The target is an N-acetyltransferase domain-containing protein, or one domain of it: MNIRKAELKDASAIRILMEQLGYPTEEGFIAKKLDSFSDRSDHKDLVYELEGKVLGFISLHFIPQIAFEVDYAVISYFVVDDDSRSLGIGKALEEHGTALAIERKCKRIMVHSNARRTDAHRFYLRQGFVEYPKDFVKFL

The starting antibody Fv, numbered sequentially along each chain, is: VH: QVQLQESGPGLVKPSETLSLTCAVSGYSITKGGPLGWIRQPPGKGLEWIGSILVDGTAGYNPSLKSRVTISVDTSKNQFSLKLSSVTAADTAVYYCAGGELGSSGFANWGQGTLVTVSS VL: QSVLTQPPSVSAAPGQKVTISCSGSSSNIGSSSLSWYQQLPGTAPKKLIYDNSKRASGIPDRFSGSKSGTSATLGITGLQTGDEADYYCGTNDSGGDLVFGGGTKLEIK

Every structure here is computed rather than measured, and the effect of each swap is inferred from the predicted interface.

## Light Asp97

What happens when light p.Asp97Ala replaces an acidic side chain in CDR-L3 with a methyl group? The swap is computed to be strongly unfavorable, and the starting design remains the running best.

Light Asp97 forms a salt bridge with Arg126, on a helix of the target. Alanine has no charge to offer, and the variant cannot be placed on the target with confidence. This suggests that the charge pair helps anchor the antibody.

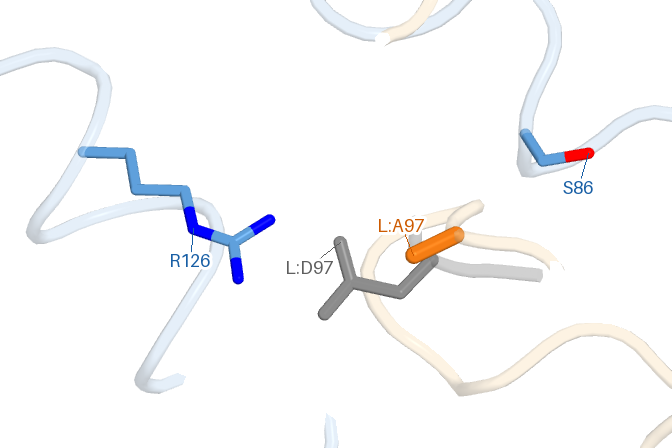
Light p.Asp97Ala is laid onto the earlier design's pose, with the old side chain gray, the new one orange, and target Ser86 and Arg126 blue. Only one of the repeated predictions is pictured each time, with dashes for its possible hydrogen bonds; the text goes by what most predictions agree on, which may be fewer bonds.

## Heavy Leu101

How does an aromatic ring fare in CDR-H3, with heavy p.Leu101Phe? This variant is computed to be very unfavorable and is dropped.

The leucine rests against target Leu50, Glu51 and Lys53, where strands meet a loop. With phenylalanine, no reliable binding arrangement emerges. Both residues are hydrophobic, so the likely difficulty is shape: a broad, rigid ring may not settle where the smaller, branched leucine does.

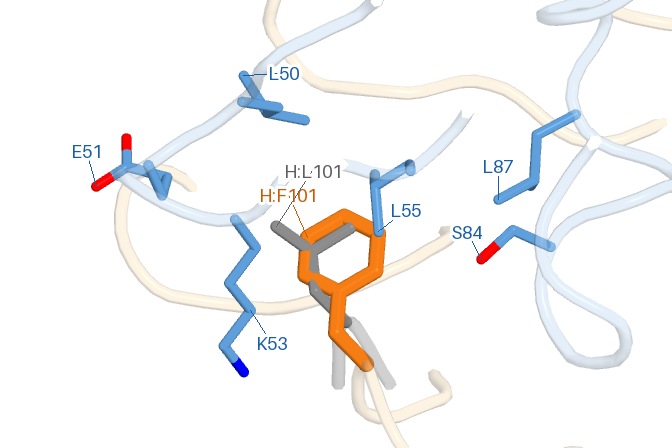
Heavy p.Leu101Phe is shown with target Leu50, Glu51, Lys53, Leu55, Ser84 and Leu87.

## Heavy Thr57

What does heavy p.Thr57Ala, which shortens a CDR-H2 side chain, do to the design? It is computed to be unfavorable, so threonine stays.

Heavy Thr57 hydrogen-bonds to target Tyr48 and lies against Gly88 and Ile89, at the start of a helix. Alanine only grazes target Tyr48, Leu87 and Gly88. Threonine offers both a hydroxyl and a small nonpolar surface, and losing them together probably explains the setback.

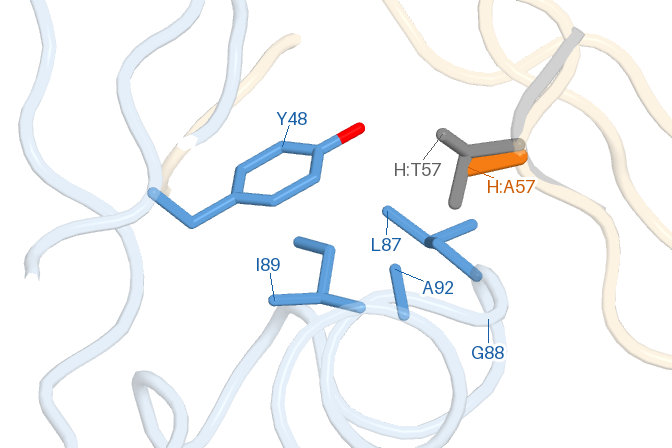
Heavy p.Thr57Ala appears beside target Tyr48, Leu87, Gly88, Ile89 and Ala92.

## Heavy Leu53

Does exchanging one isomer for another matter, as in heavy p.Leu53Ile in CDR-H2? The effect is computed to be large and unfavorable, leaving the running best unchanged.

Heavy Leu53 nestles among target Tyr48, Leu50, Leu87 and Ile89, which form a largely hydrophobic patch. The isoleucine variant has no dependable position on the target. Isoleucine branches closer to the backbone, which may spoil a close fit even though size and hydrophobicity hardly change.

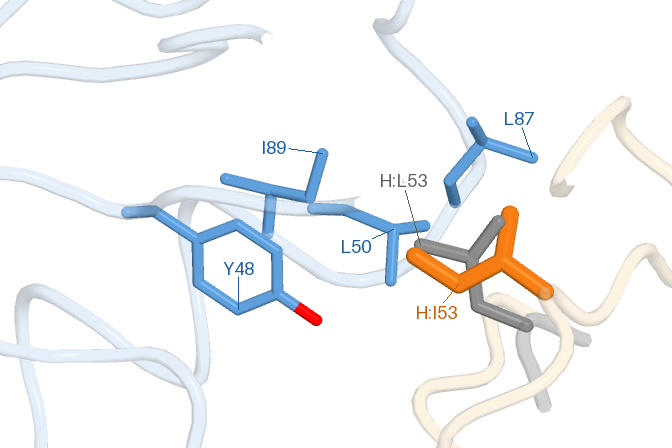
Heavy p.Leu53Ile is drawn with target Tyr48, Leu50, Leu87 and Ile89.

## Heavy Asp55

What follows when heavy p.Asp55Glu keeps a CDR-H2 charge but lengthens its reach? The longer side chain is computed to be unfavorable and is not kept.

The aspartate hydrogen-bonds to target Asn2 and Tyr48. Glutamate retains the bond to Tyr48 and still touches Asn2, but no longer bonds to it. Heavy Leu53 also loses contact with target Tyr48. The extra methylene seems to misplace the carboxylate and disturb the neighboring packing.

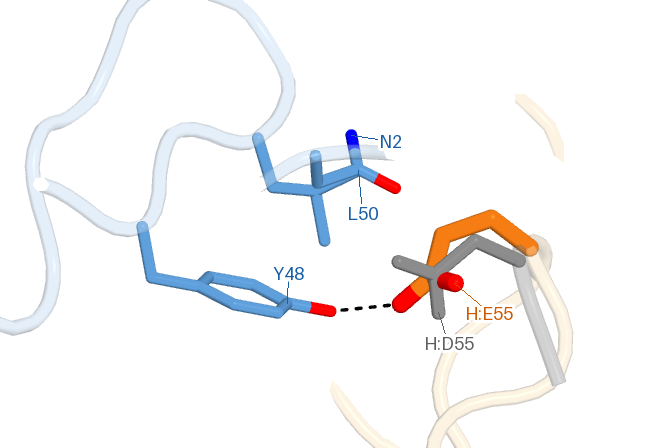
Heavy p.Asp55Glu is shown near target Asn2, Tyr48 and Leu50.

## Light Ser31

How does CDR-L1 respond to the longer polar side chain of light p.Ser31Gln? This swap is computed to be highly unfavorable, and serine remains.

Light Ser31 hydrogen-bonds to Arg85 in a target loop. Glutamine can form hydrogen bonds too, yet the variant's placement becomes uncertain. One plausible reading is that this position needs a short side chain and glutamine overshoots.

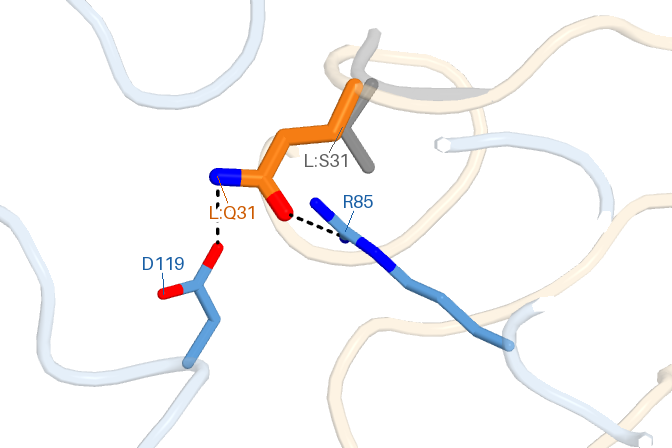
Light p.Ser31Gln appears with target Arg85 and Asp119.

## Light Asn92

What is the effect of light p.Asn92Met, which trades an amide for a nonpolar side chain in CDR-L3? It is computed to be sharply unfavorable, so the starting design is still the running best.

The asparagine hydrogen-bonds to the backbone of target Asp82 and Asp83, and to Ser86. Methionine is longer and cannot reproduce those bonds, and the predicted complex becomes unreliable. This stretch of target loop appears to need a compact polar partner.

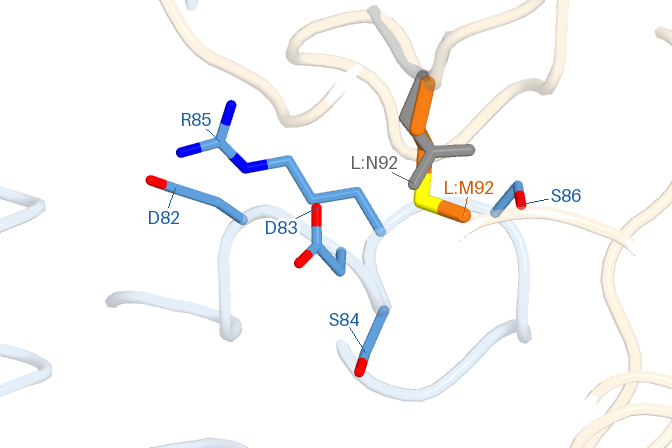
Light p.Asn92Met is laid onto the earlier design's pose beside target Asp82, Asp83, Ser84, Arg85 and Ser86.

## Heavy Gly59

What comes of adding a long, positive side chain to CDR-H2 with heavy p.Gly59Lys? The variant is computed to be strongly unfavorable and is set aside.

Heavy Gly59 just brushes target Ser86, Leu87 and Gly88. With lysine there, the antibody finds no convincing fit. The glycine may leave room for the target loop to approach, and lysine could also be repelled by nearby target arginines. This variant cannot separate bulk from charge.

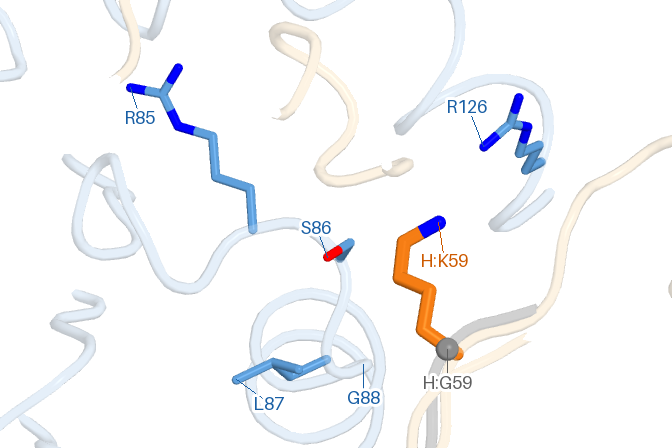
Heavy p.Gly59Lys is laid onto the earlier design's pose near target Arg85, Ser86, Leu87, Gly88 and Arg126.

## Light Asp51

What happens when light p.Asp51Gln exchanges a CDR-L2 acid for a neutral amide? The swap is computed to be favorable, and this variant becomes the running best.

Light Asp51 sits close to target Asp83, putting like charges together. Glutamine instead lies against Asp83 and hydrogen-bonds to it, so the gain probably comes from turning repulsion into attraction.

Other contacts shift as well. Heavy Ala58 gains a backbone hydrogen bond with target Leu87, heavy Leu101 reaches target Leu55, and heavy Ser104 meets target Asp83. Light Ser31 loses its bond to target Arg85, and light Asn92 its bond to the backbone of target Asp83.

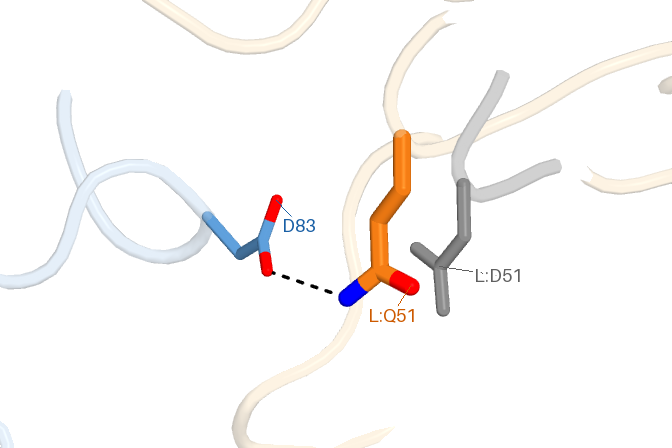
Light p.Asp51Gln is shown with target Asp83.

## Heavy Gly102

With light Gln51 in place, how does heavy p.Gly102Met fare in CDR-H3? It is computed to be favorable and joins the running best.

The glycine only skims target Lys53, Leu55, Asp81, Asp83 and Ser84. Methionine settles against Lys53, Leu55 and Asp81. Its flexible side chain plausibly fills spare space, covering the leucine and the hydrocarbon part of the lysine.

Light Ser31 regains its bond to target Arg85, while the contacts just gained by heavy Ala58, Leu101 and Ser104 disappear. The design improves despite those losses, which suggests they are dispensable.

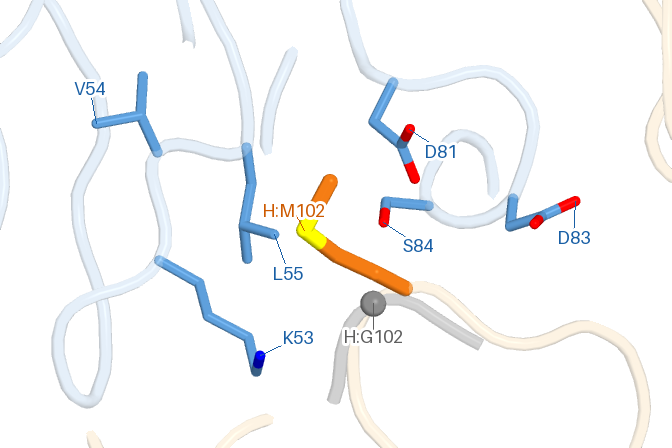
Heavy p.Gly102Met is drawn with target Lys53, Val54, Leu55, Asp81, Asp83 and Ser84.

## Heavy Thr57 again

What about a larger residue at this CDR-H2 position, with heavy p.Thr57Phe? The change is computed to be very unfavorable, and the running best keeps its threonine.

Here heavy Thr57 hydrogen-bonds to target Tyr48 and fits against Tyr48, Gly88 and Ile89. Phenylalanine removes the hydroxyl and adds considerable bulk, leaving no trustworthy model of the complex. Together with the alanine variant, this points to a tight site suited to a small hydrogen-bonding residue.

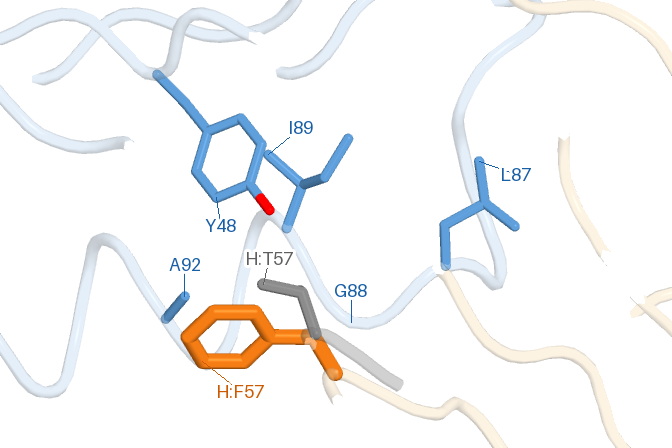
Heavy p.Thr57Phe appears beside target Tyr48, Leu87, Gly88, Ile89 and Ala92.

## Light Asn92 again

How does light p.Asn92Asp, which keeps the shape of this CDR-L3 residue but adds a negative charge, compare? It is computed to be favorable and is carried forward with light Gln51 and heavy Met102.

In the preceding design, the asparagine touches target Arg85 and hydrogen-bonds to Ser86. Aspartate keeps those interactions, sits closely against Ser86, and adds hydrogen bonds to the backbone of Arg85 and Ser86. A carboxylate is well suited to accepting bonds from backbone NH groups, which may explain why it helps where methionine does not.

Nearby, light Ser33 gains a backbone hydrogen bond with target Asp82, while light Ser31 loses its side-chain bond to target Arg85.

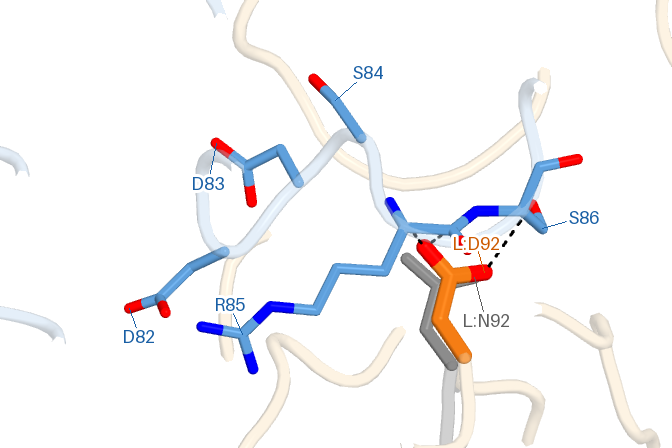
Light p.Asn92Asp is shown with target Asp82, Asp83, Ser84, Arg85 and Ser86.

## Light Ser31 again

What does an added methyl group do in CDR-L1, with light p.Ser31Thr? The swap is computed to be essentially neutral, so the running best retains serine.

Light Ser31 now bonds to target Arg85 through its backbone. Threonine keeps that bond and adds one from its side chain, so the contacts alone do not explain the lack of gain. Given the earlier glutamine result, the position seems to tolerate short hydroxyl residues better than a long amide.

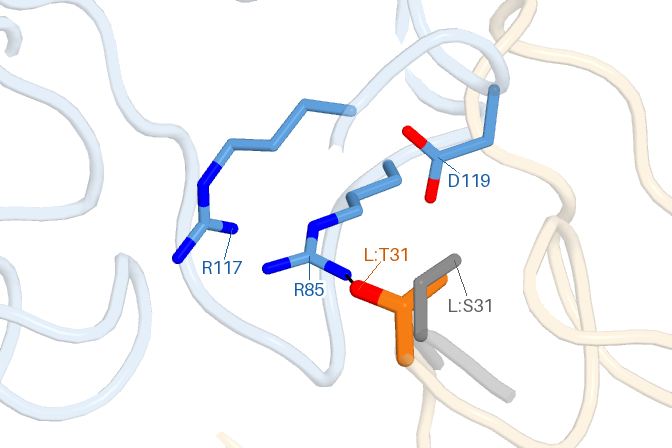
Light p.Ser31Thr is drawn with target Arg85, Arg117 and Asp119.

## Light Asp93

What results from placing proline in CDR-L3 with light p.Asp93Pro? The effect is computed to be large and unfavorable, and the swap is discarded.

Light Asp93 forms a salt bridge with Arg122 on a target helix. With proline, the antibody's position on the target is no longer well defined. Proline both removes the charge and restricts the backbone, and either could be responsible.

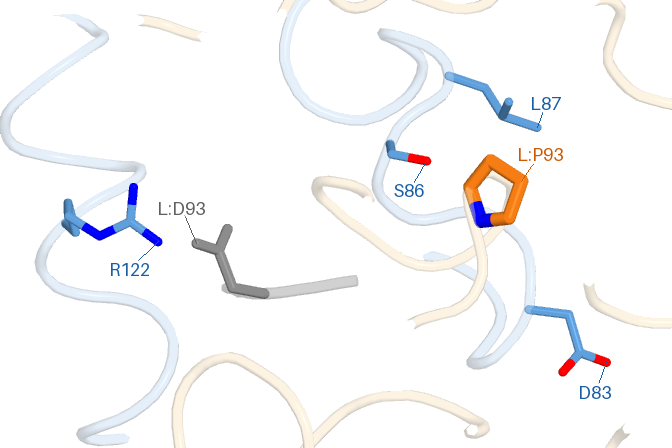
Light p.Asp93Pro is laid onto the earlier design's pose near target Asp83, Ser86, Leu87 and Arg122.

## The resulting design

The overall best combines light p.Asp51Gln/p.Asn92Asp with heavy p.Gly102Met. It has a confidently predicted interface and is computed to be far more favorable than the start.

Its sequence is: VH: QVQLQESGPGLVKPSETLSLTCAVSGYSITKGGPLGWIRQPPGKGLEWIGSILVDGTAGYNPSLKSRVTISVDTSKNQFSLKLSSVTAADTAVYYCAGGELMSSGFANWGQGTLVTVSS VL: QSVLTQPPSVSAAPGQKVTISCSGSSSNIGSSSLSWYQQLPGTAPKKLIYQNSKRASGIPDRFSGSKSGTSATLGITGLQTGDEADYYCGTDDSGGDLVFGGGTKLEIK

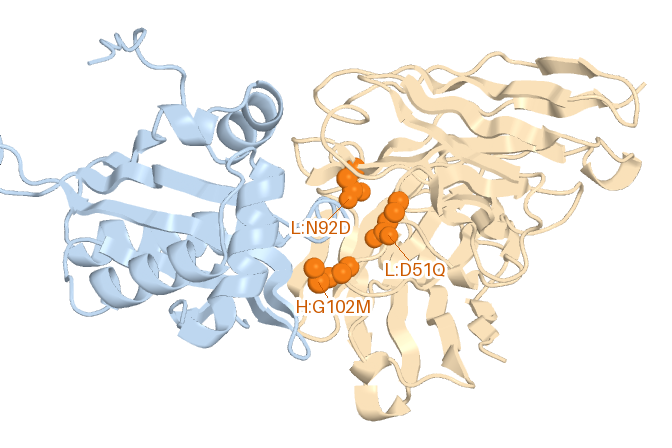
The whole final complex shows the target in pale blue, the binder in pale orange, and side chains that differ from the start as orange spheres.

## What the predictions favor

On the heavy chain, the predictions favor closely fitted side chains. Leu53 covers the target's patch of Tyr48, Leu50, Leu87 and Ile89, while the short, polar Asp55 and Thr57 hydrogen-bond to target Tyr48, with Asp55 also reaching target Asn2. Heavy Leu101 and the flexible Met102 cover the target surface around Leu50, Lys53 and Leu55.

On the light chain, they favor matched charges and hydrogen bonds. Acidic Asp93 and Asp97 meet target Arg122 and Arg126, neutral Gln51 faces target Asp83, and compact Asp92 engages the target backbone at Arg85 and Ser86. Serine or threonine suits light position 31.

The predictions argue against an acid at light 51, long side chains at light 31 and 92, and uncharged replacements for the light chain's salt-bridging aspartates. On the heavy chain, they disfavor aromatic rings at 57 and 101, alanine at 57 and lysine at 59. Even isoleucine at heavy 53 or glutamate at heavy 55 is predicted to do harm, so this target appears to need the right shape as well as the right chemistry.